# Nanobody mutations at a helical site on sigma-24

The site on RNA polymerase subunit sigma-24 from Bacteroidota poses a mixed chemical problem. Its helices expose leucines and tyrosines among charged and hydrogen-bonding groups, so a binder must cover a nonpolar surface without leaving nearby polar atoms unpaired. All structures and binding effects here are computed estimates, not measurements.

Target sequence: MGISSLNTDQLEESWQKSLEGDTEAFHRIHRELFQGLFNYSLKLLEDNALAGDAVQELFIKIWIKRSSIGGLRNVKSYFFTALRRQILNQLRNLRLRELKIGDIPQPDIDFSPEEIVIRKEEYGSLQGRIVELLNELPQRQKEVIYLHYFENMDYTQIAEVMGIRYQSVLNLTQKALQKLRSANLLTIFLLLLLEKTR

Starting nanobody sequence: QVQLQESGGGVVGPGGSLRLACAFSGRTDDIEAIAWFRQTPGEERDFVAAIALNEDYTSYGDFVEGRFTITRDNAKNTVNLQMNFLKPEDTADYYCAALGLGSGGGTIEYWGQGTQVTVSS

Structure prediction before any mutation:
């Protein structure tokens, strides 16, 4: 379990055992999802301590409420959906307490050079161009790209996490990829992701 | 559907050379890039090299150290990996992979069956 990733069927199986009270099965879910949930929390909160607290609180809440939750068709998307909701509520409460004006905005994800690693220094200008272009995307397009390519979610999972229609996920993805293609960066971006997923 | 076929593997002595080929066929219009990976038993796959099909971009894994050269022949739908100065550590199954985009903008990956390279000491 600690050596290889769990697939969707293995996550659902572990969830079913968790419903039966198997704490080791729940720890397997935690080990599999923690890094992705933490990275996403960090993108949304921009604070390591708050991100860690958010993920820990999420796992505690889900364990406690597992009987009420029941069976899940997709464990990963449920955890990310719950995390996103929890964080957005937290951000709204923080803005209200600080007397800031306006609604809580859509999540605004920033891509960093560490996420777009190019092995050869002579291509380092491409890394900067890709990061700059991704960060110029509209907020929803950035989130779809992050969830799809960096968290390996399919479009159905992303629709659930973001609370938008499947067709909207498709449209946001197509627009983001077209911007990369128009800049002649799409193929390089996809190759870097393939290299990373080895 | 895209079909990938590796060839050119074999047995060679240390310091020798081999040329691997990845032939791809089927619906090849959507393929953006070809990459080579290798795997030894009990280990994760290692990235070897990649080449974009429509742009001037190549990339190599750190362990290559200038010994391998990836090239393409778009007219023949073939990508070649010239491997020189082979070491026993290069012994592995070598896989080619094709990366493309589906009609909905989603990423698609195709993998070959692999070809064995053995560098005997």
């Amino acid at each position: 379990m600690g050596i290889s990733s769990l697939n969707t069927d293995q996550l659902e199986e572990s969830w079913q055992k968790s419903l039966e009270g198997d704490t080791e099965a729940f720890h397997r879910i935690h080990r599999e999802l923690f890094q992705g949930l933490f990275n996403y929390s960090l993108k949304l909160l921009e604070d390591n301590a708050l991100a860690g607290d958010a993920v820990q609180e999420l796992f505690i809440k889900i364990w406690i409420k597992r009987s009420s939750i029941g069976g899940l068709r997709n464990v990963k998307s449920y955890f990310f959906t719950a995390l996103r909701r929890q964080i957005l509520n937290q951000l709204r409460n923080l803005r209200l307490r600080e007397l800031k004006i306006g609604d809580i905005p859509q999540p605004d994800i920033d891509f960093s050079p560490e996420e777009i690693v190019i092995r050869k220094e002579e291509y380092g200008s491409l890394q900067g161009r890709i990061v700059e272009l991704l960060n110029e995307l509209p907020q929803r397009q950035k989130e779809v790209i992050y969830l799809h390519y960096f968290e390996n979610m399919d479009y159905t999972q992303i629709a659930e996490v973001m609370g938008i229609r499947y067709q909207s996920v498709l449209n946001l993805t197509q627009k983001a990829l077209q911007k990369l293609r128009s800049a002649n960066l799409l193929t390089i971006f996809l190759l870097l992701l393939l290299e990373k997923t080895r | 559907q895209v079909q990938l076929q590796e060839s050119g593997g074999g047995v060679v002595g240390p310091g020798g050379s081999l040329r691997l080929a990845c032939a791809f066929s089927g619906r090849t219009d959507d393929i953006e890039a070809i990459a080579w990976f290798r795997q030894t038993p009990g280990e994760e796959r290692d990235f070897v090299a990649a080449i974009a099909l429509n742009e001037d971009y190549t990339s190599y894994g750190d362990f290559v150290e200038g010994r391998f050269t990836i090239t393409r022949d778009n007219a023949k739908n073939t990508v070649n990996l010239q491997m020189n100065f082979l070491k026993p550590e290069d012994t592995a199954d070598y896989y080619c992979a094709a990366l493309g985009l589906g009609s909905g903008g989603g990423t698609i990956e195709y993998w070959g069956q692999g070809t064995q390279v053995t560098v005997s000491s």

Numbering is sequential along each chain and follows no antibody scheme. Every mutation is in the nanobody, and each mutant is compared with the parent, the best design so far.

## 1. E55L, Y57V, L101I

The predicted effect of E55L, Y57V and L101I is negative. In the parent, Y57 in CDR2 lies against target Y123, L126, I188 and L191, while E55 (CDR2) and L101 (CDR3) only graze the site. Valine may be too short to span that patch, but the mutant has no reliable pose to confirm this.

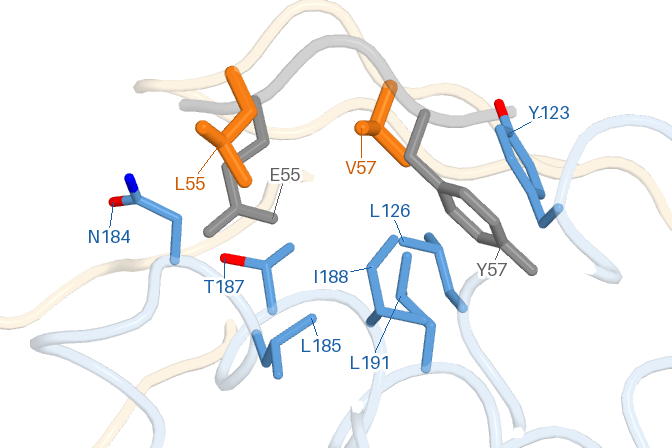
Y57V and E55L with target Y123, T187, I188 and L191, showing old side chains in gray, new ones in orange and target residues in blue. These views use one predicted model apiece and draw its polar contacts as dashes; the text goes by what most predictions agree on, which may be fewer bonds.

## 2. L99I, S103R, T107I

Predicted affinity is lower with the CDR3 mutations L99I, S103R and T107I. Originally, L99 meets target L190 and L194, S103 brushes target Q174, and T107 hydrogen-bonds to target Y149. Isoleucine cannot make that side-chain bond, although the mutant's uncertain placement leaves the cause open.

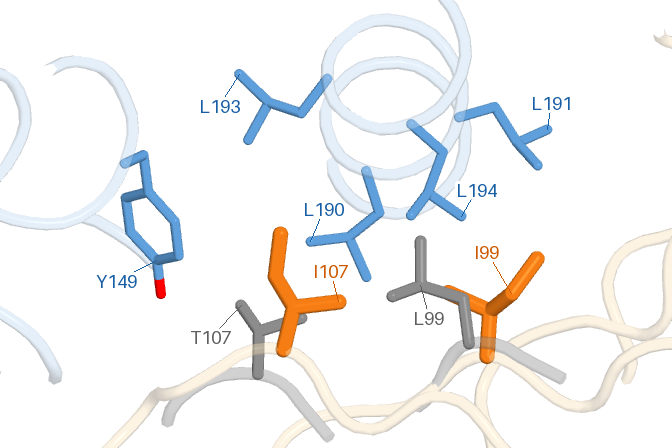
T107I and L99I with target Y149, L190 and L194.

## 3. A33G, A52K, E55R

Together, A33G, A52K and E55R are predicted to diminish binding. The parent's A33 (CDR1) rests on target L191, and its A52 (CDR2) on target T187. Long cationic side chains may fit poorly beside this largely nonpolar helix, but no dependable complex emerges.

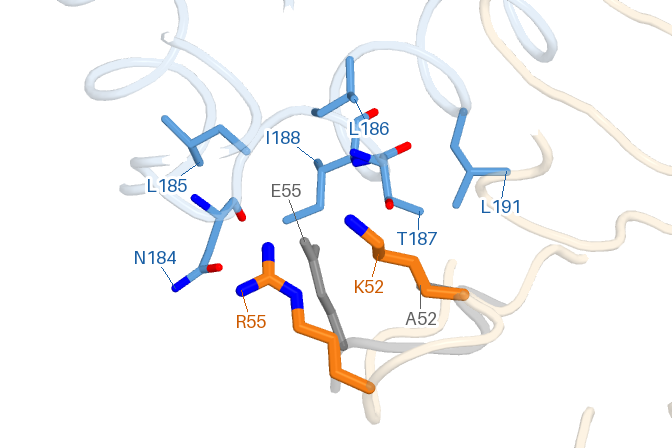
A52K and E55R with target N184, T187 and I188.

## 4. A33S, L99R, G105I

The combination A33S, L99R and G105I is predicted to be damaging. It puts a hydroxyl and a charge where the parent meets target leucines, and enlarges a CDR3 glycine at the edge of target Y155 and L177. Burying polar groups could be costly, though the binding mode is unresolved.

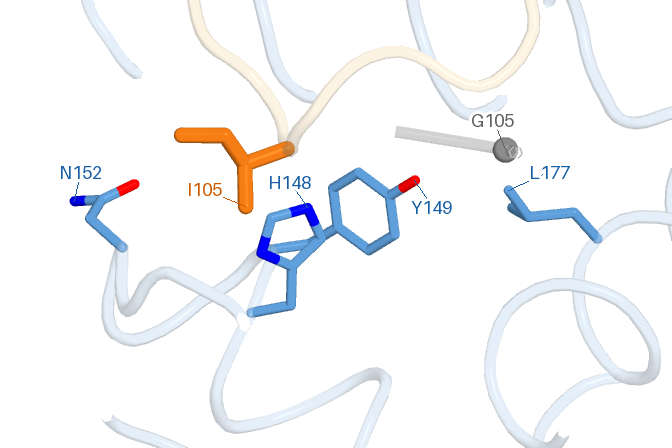
G105I with target H148, Y149, N152 and L177.

## 5. A33W, Y57V, L101N

A33W, Y57V and L101N are predicted to destabilize the complex. Tryptophan may crowd target L191, valine again replaces the broad ring at position 57, and asparagine brings an amide near target L186 and L190. Without a credible pose, these explanations cannot be separated.

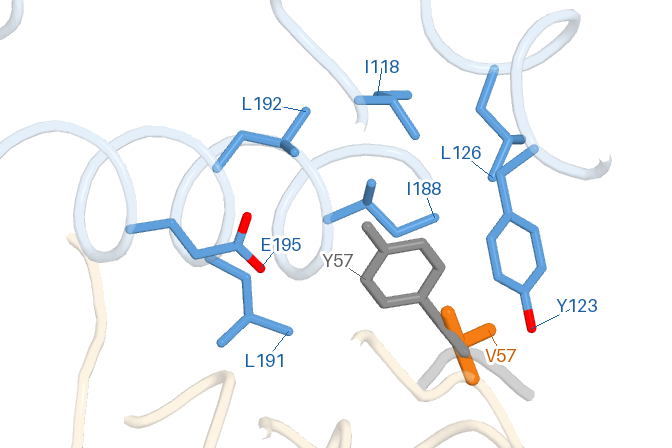
Y57V with target Y123, L126, I188 and L191.

## 6. A52T, G104H, G105N

With A52T, G104H and G105N, predicted affinity falls. Threonine adds branching against target T187, and CDR3 loses glycines that skim target Y155. Those faint contacts do not explain the decline, and the mutant cannot be placed with confidence.

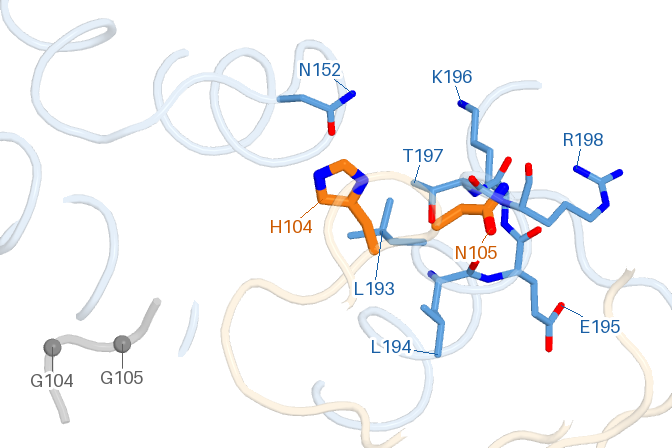
G105N and G104H with target N152, L193, L194 and E195.

## 7. I51V, A52Y, S103A

The predicted effect of I51V, A52Y and S103A is negative. In the parent, I51 (CDR2) has no steady partner and S103 is marginal. The ring replacing A52 against target T187 may be too bulky, although the new geometry is uncertain.

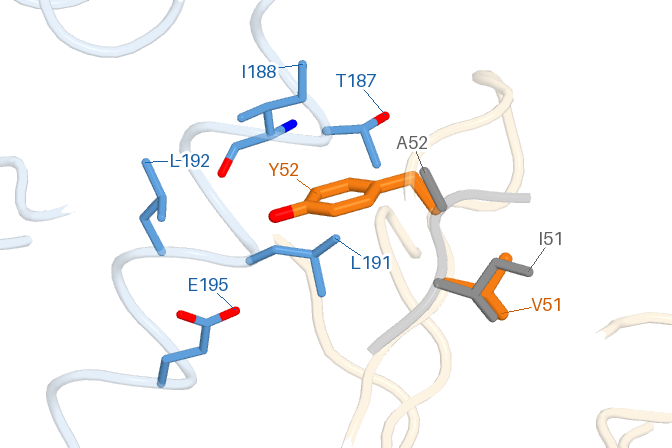
A52Y and I51V with target T187, I188 and L191.

## 8. A52Y, T58S, L101Q

A52Y, T58S and L101Q are predicted to weaken binding, and yield no trustworthy pose. T58 (CDR2) only just reaches target Y123 in the parent, and L101 is likewise peripheral. Every mutant enlarging A52 has fared worse, which suggests limited room, but other mutations always accompany the change.

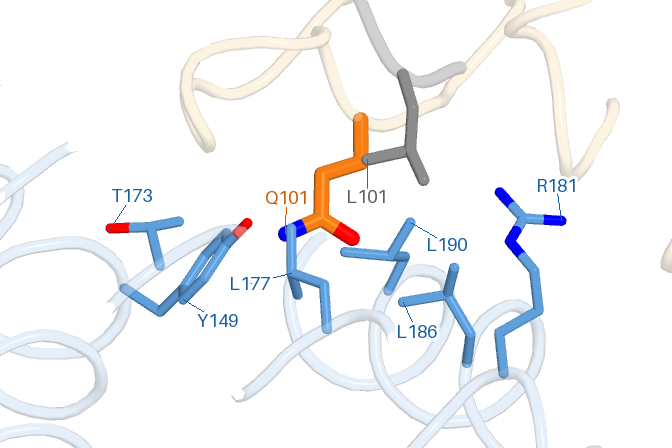
L101Q with target L177, R181, L186 and L190.

## 9. I51F, Y57L, T107S

Predicted affinity is lower for I51F, Y57L and T107S. Leucine lacks the flat ring that covers target Y123 and I188, serine keeps the hydroxyl but drops a methyl group near target Y149, and phenylalanine might disturb CDR2 itself. Poorer packing is plausible, but the modelled arrangement is unreliable.

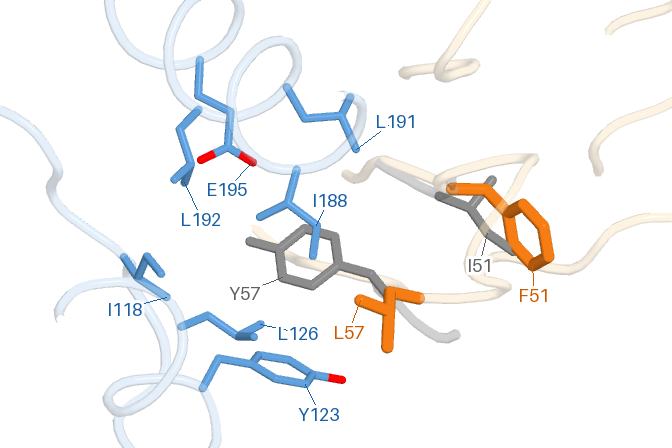
Y57L and I51F with target Y123, L126, I188 and L191.

## 10. A33I, A50Y, T107M

A33I, A50Y and T107M are predicted to be damaging. Both A33 and A50 (CDR2) contact target L191 in the parent, so larger side chains may overfill that space. Methionine also lacks the hydroxyl that bonds to target Y149. No settled pose is available to test either idea.

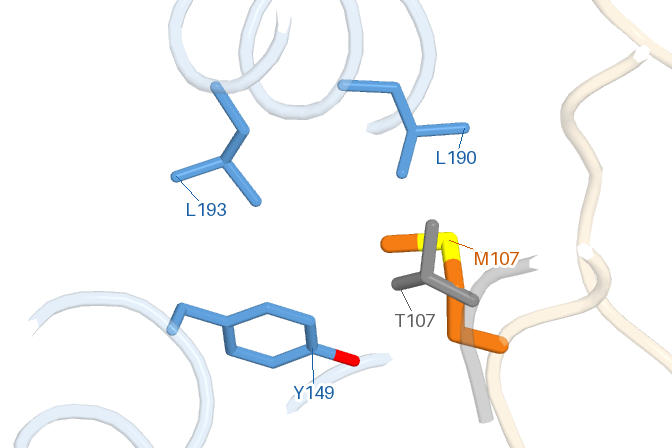
T107M with target Y149, L190 and L193.

## 11. E32Y, E109F

The pair E32Y and E109F is predicted to destabilize the complex. The parent's E32 (CDR1) forms a salt bridge with target R181 and a hydrogen bond to target T187, while E109 (CDR3) leans on target L194. Tyrosine cannot supply the salt bridge, a possible cause, though the mutant's position is ill-defined. The starting design remains the parent.

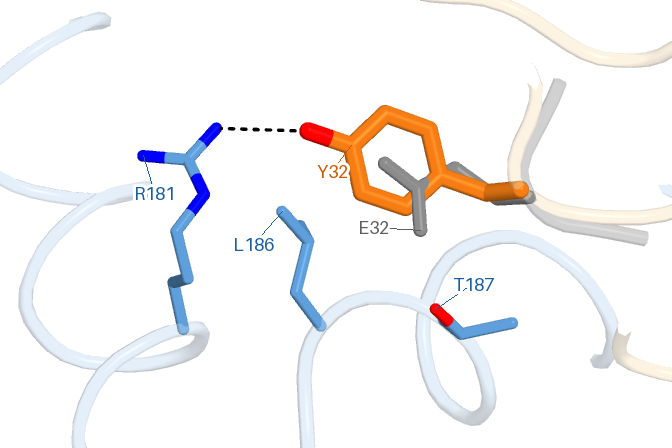
E32Y with target R181, L186 and T187.

## 12. A33G, Y57F

A33G with Y57F is predicted to boost binding greatly. The pose shifts, and G33 merely grazes target T187 where alanine had met target L191. F57 keeps target L126 and I188, trading Y123 and L191 for T187. Framework F37 now reaches target L191, and backbone hydrogen bonds link binder E32 and R45 to target T187 and R198, respectively. Binder F47 and A50 lose their packing on target E195 and L191.

Removing a methyl and a hydroxyl may let the nanobody seat differently, but neither mutation is tested alone, and A33G did not rescue mutant 3. Both are carried forward.

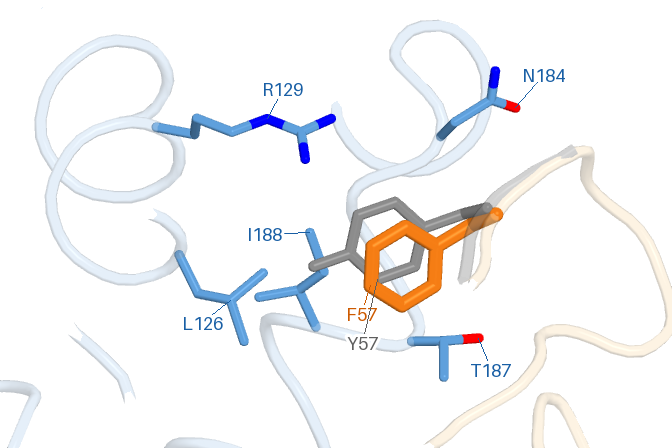
Y57F with target L126, T187 and I188.

## 13. D29S, S103E, E109R

The predicted effect of D29S, S103E and E109R is positive. Position 103 has no steady contact in the parent, whereas E103 lies against target Y155, pairs with it backbone to backbone, and hydrogen-bonds to target Y166. Glutamate's length and carboxylate plausibly suit these tyrosines. Position 29 (CDR1) stays clear of the target, and position 109 exchanges a faint touch on target L194 for one on H148.

The pose moves again. Framework F47 gains target L194 and E195, F37 leaves target L191, and E32 leaves target L186 and swaps its backbone bond to T187 for a side-chain one. All three mutations enter the parent.

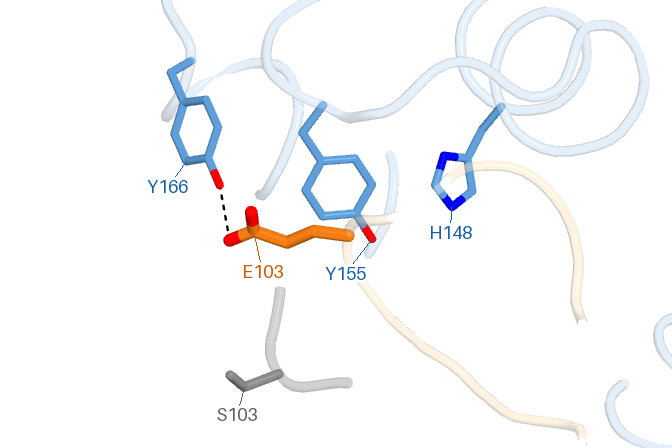
S103E with target H148, Y155 and Y166.

## 14. L99Y, G102L

L99Y and G102L are predicted to diminish binding sharply. In the parent, L99 nestles against target L191 and L194, and the backbone of G102 (CDR3) bonds to target H148. Tyrosine may be too large for the leucine patch, or leucine may distort the loop. The mutant lacks a convincing pose and is discarded.

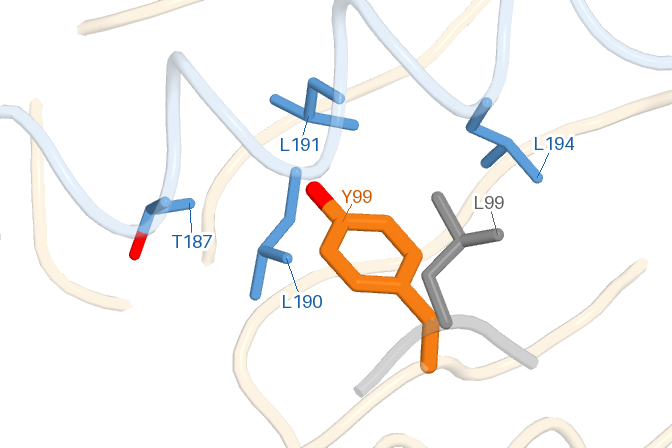
L99Y with target L190, L191 and L194.

## 15. F57W, G104K

Predicted affinity is lower with F57W and G104K. The parent's F57 now spans target Y123, L126, I188, L191 and L192, and tryptophan retains all but L126. K104 keeps the backbone bond to target H148 and adds a salt bridge to target D154. Binder A50 loses target L191, and T58 loses its backbone bond to target Y123. The contacts give no clear cause, but a new salt bridge evidently does not ensure a predicted gain. The parent is unchanged.

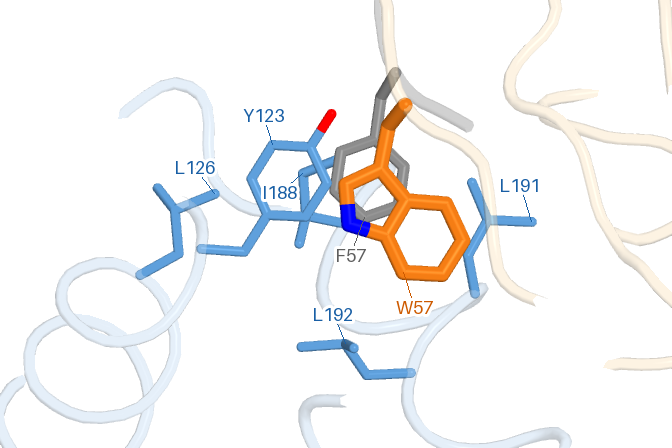
F57W with target Y123, L126, I188 and L191.

## 16. F57Y, L99I, G104S

F57Y, L99I and G104S are predicted to be advantageous. The restored Y57 gives up target L126 and L192, keeps Y123, I188 and L191, and hydrogen-bonds to target E195. I99 adds target L190 to L191 and L194, while S104 preserves the backbone bond to target H148. Binder E55 gains packing on target T187, and T107 bonds to the backbone of target L190.

Binder L101 leaves target L177. The A50 and T58 contacts disappear as in mutant 15, so their loss alone seems not to explain that result. Wider leucine coverage and new hydrogen bonds may account for the gain here. L99I also appeared in mutant 2, suggesting that its parent and companion mutations matter. All three changes are kept.

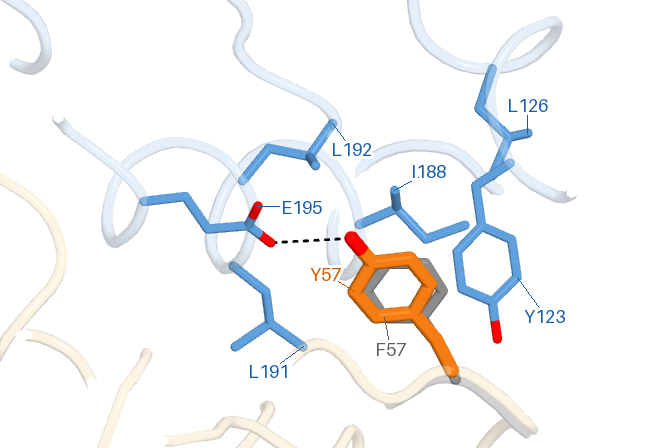
F57Y with target Y123, I188, L191 and E195.

## Final design

Mutant 16 is the best overall, with a confidently modelled interface and much higher predicted affinity than the start. It carries D29S, A33G, L99I, S103E, G104S and E109R.

Final sequence: QVQLQESGGGVVGPGGSLRLACAFSGRTSDIEGIAWFRQTPGEERDFVAAIALNEDYTSYGDFVEGRFTITRDNAKNTVNLQMNFLKPEDTADYYCAAIGLGESGGTIRYWGQGTQVTVSS

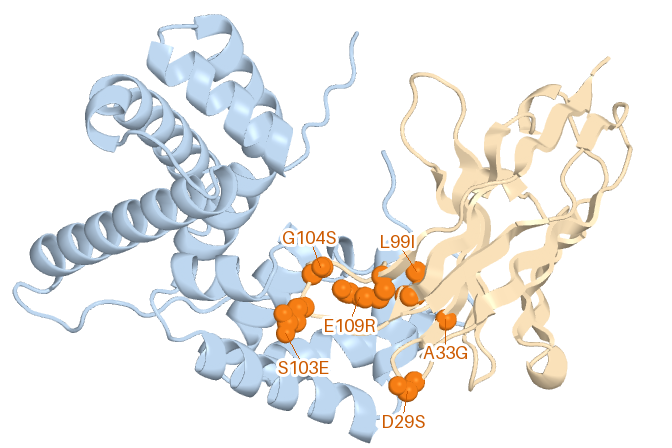
The final complex, with the target in pale blue, the nanobody in pale orange and side chains that differ from the start as orange spheres.

## What the target wants

The predictions favor a nonpolar core over target L190, L191 and L194, supplied by aliphatic side chains at binder positions 99, 101 and 108 and by framework F37 and F47. They also favor tyrosine or phenylalanine at position 57, against target Y123 and I188.

Around this core, the favored design pairs binder E32 with target R181 and T187, E55 with T187, Y57 and S59 with E195, D62 with R119, and E103 with Y166. Small residues at binder positions 102, 104 and 106 present their backbone to target H148, while T107 packs on target Y149 and bonds to the L190 backbone.

The predictions disfavor mutants that enlarge binder positions 33, 50, 52, 102 or 105, put an aliphatic residue or tryptophan at 57, put arginine or tyrosine at 99, or replace E32 or T107. Because every mutant combines several mutations, these preferences remain inferences.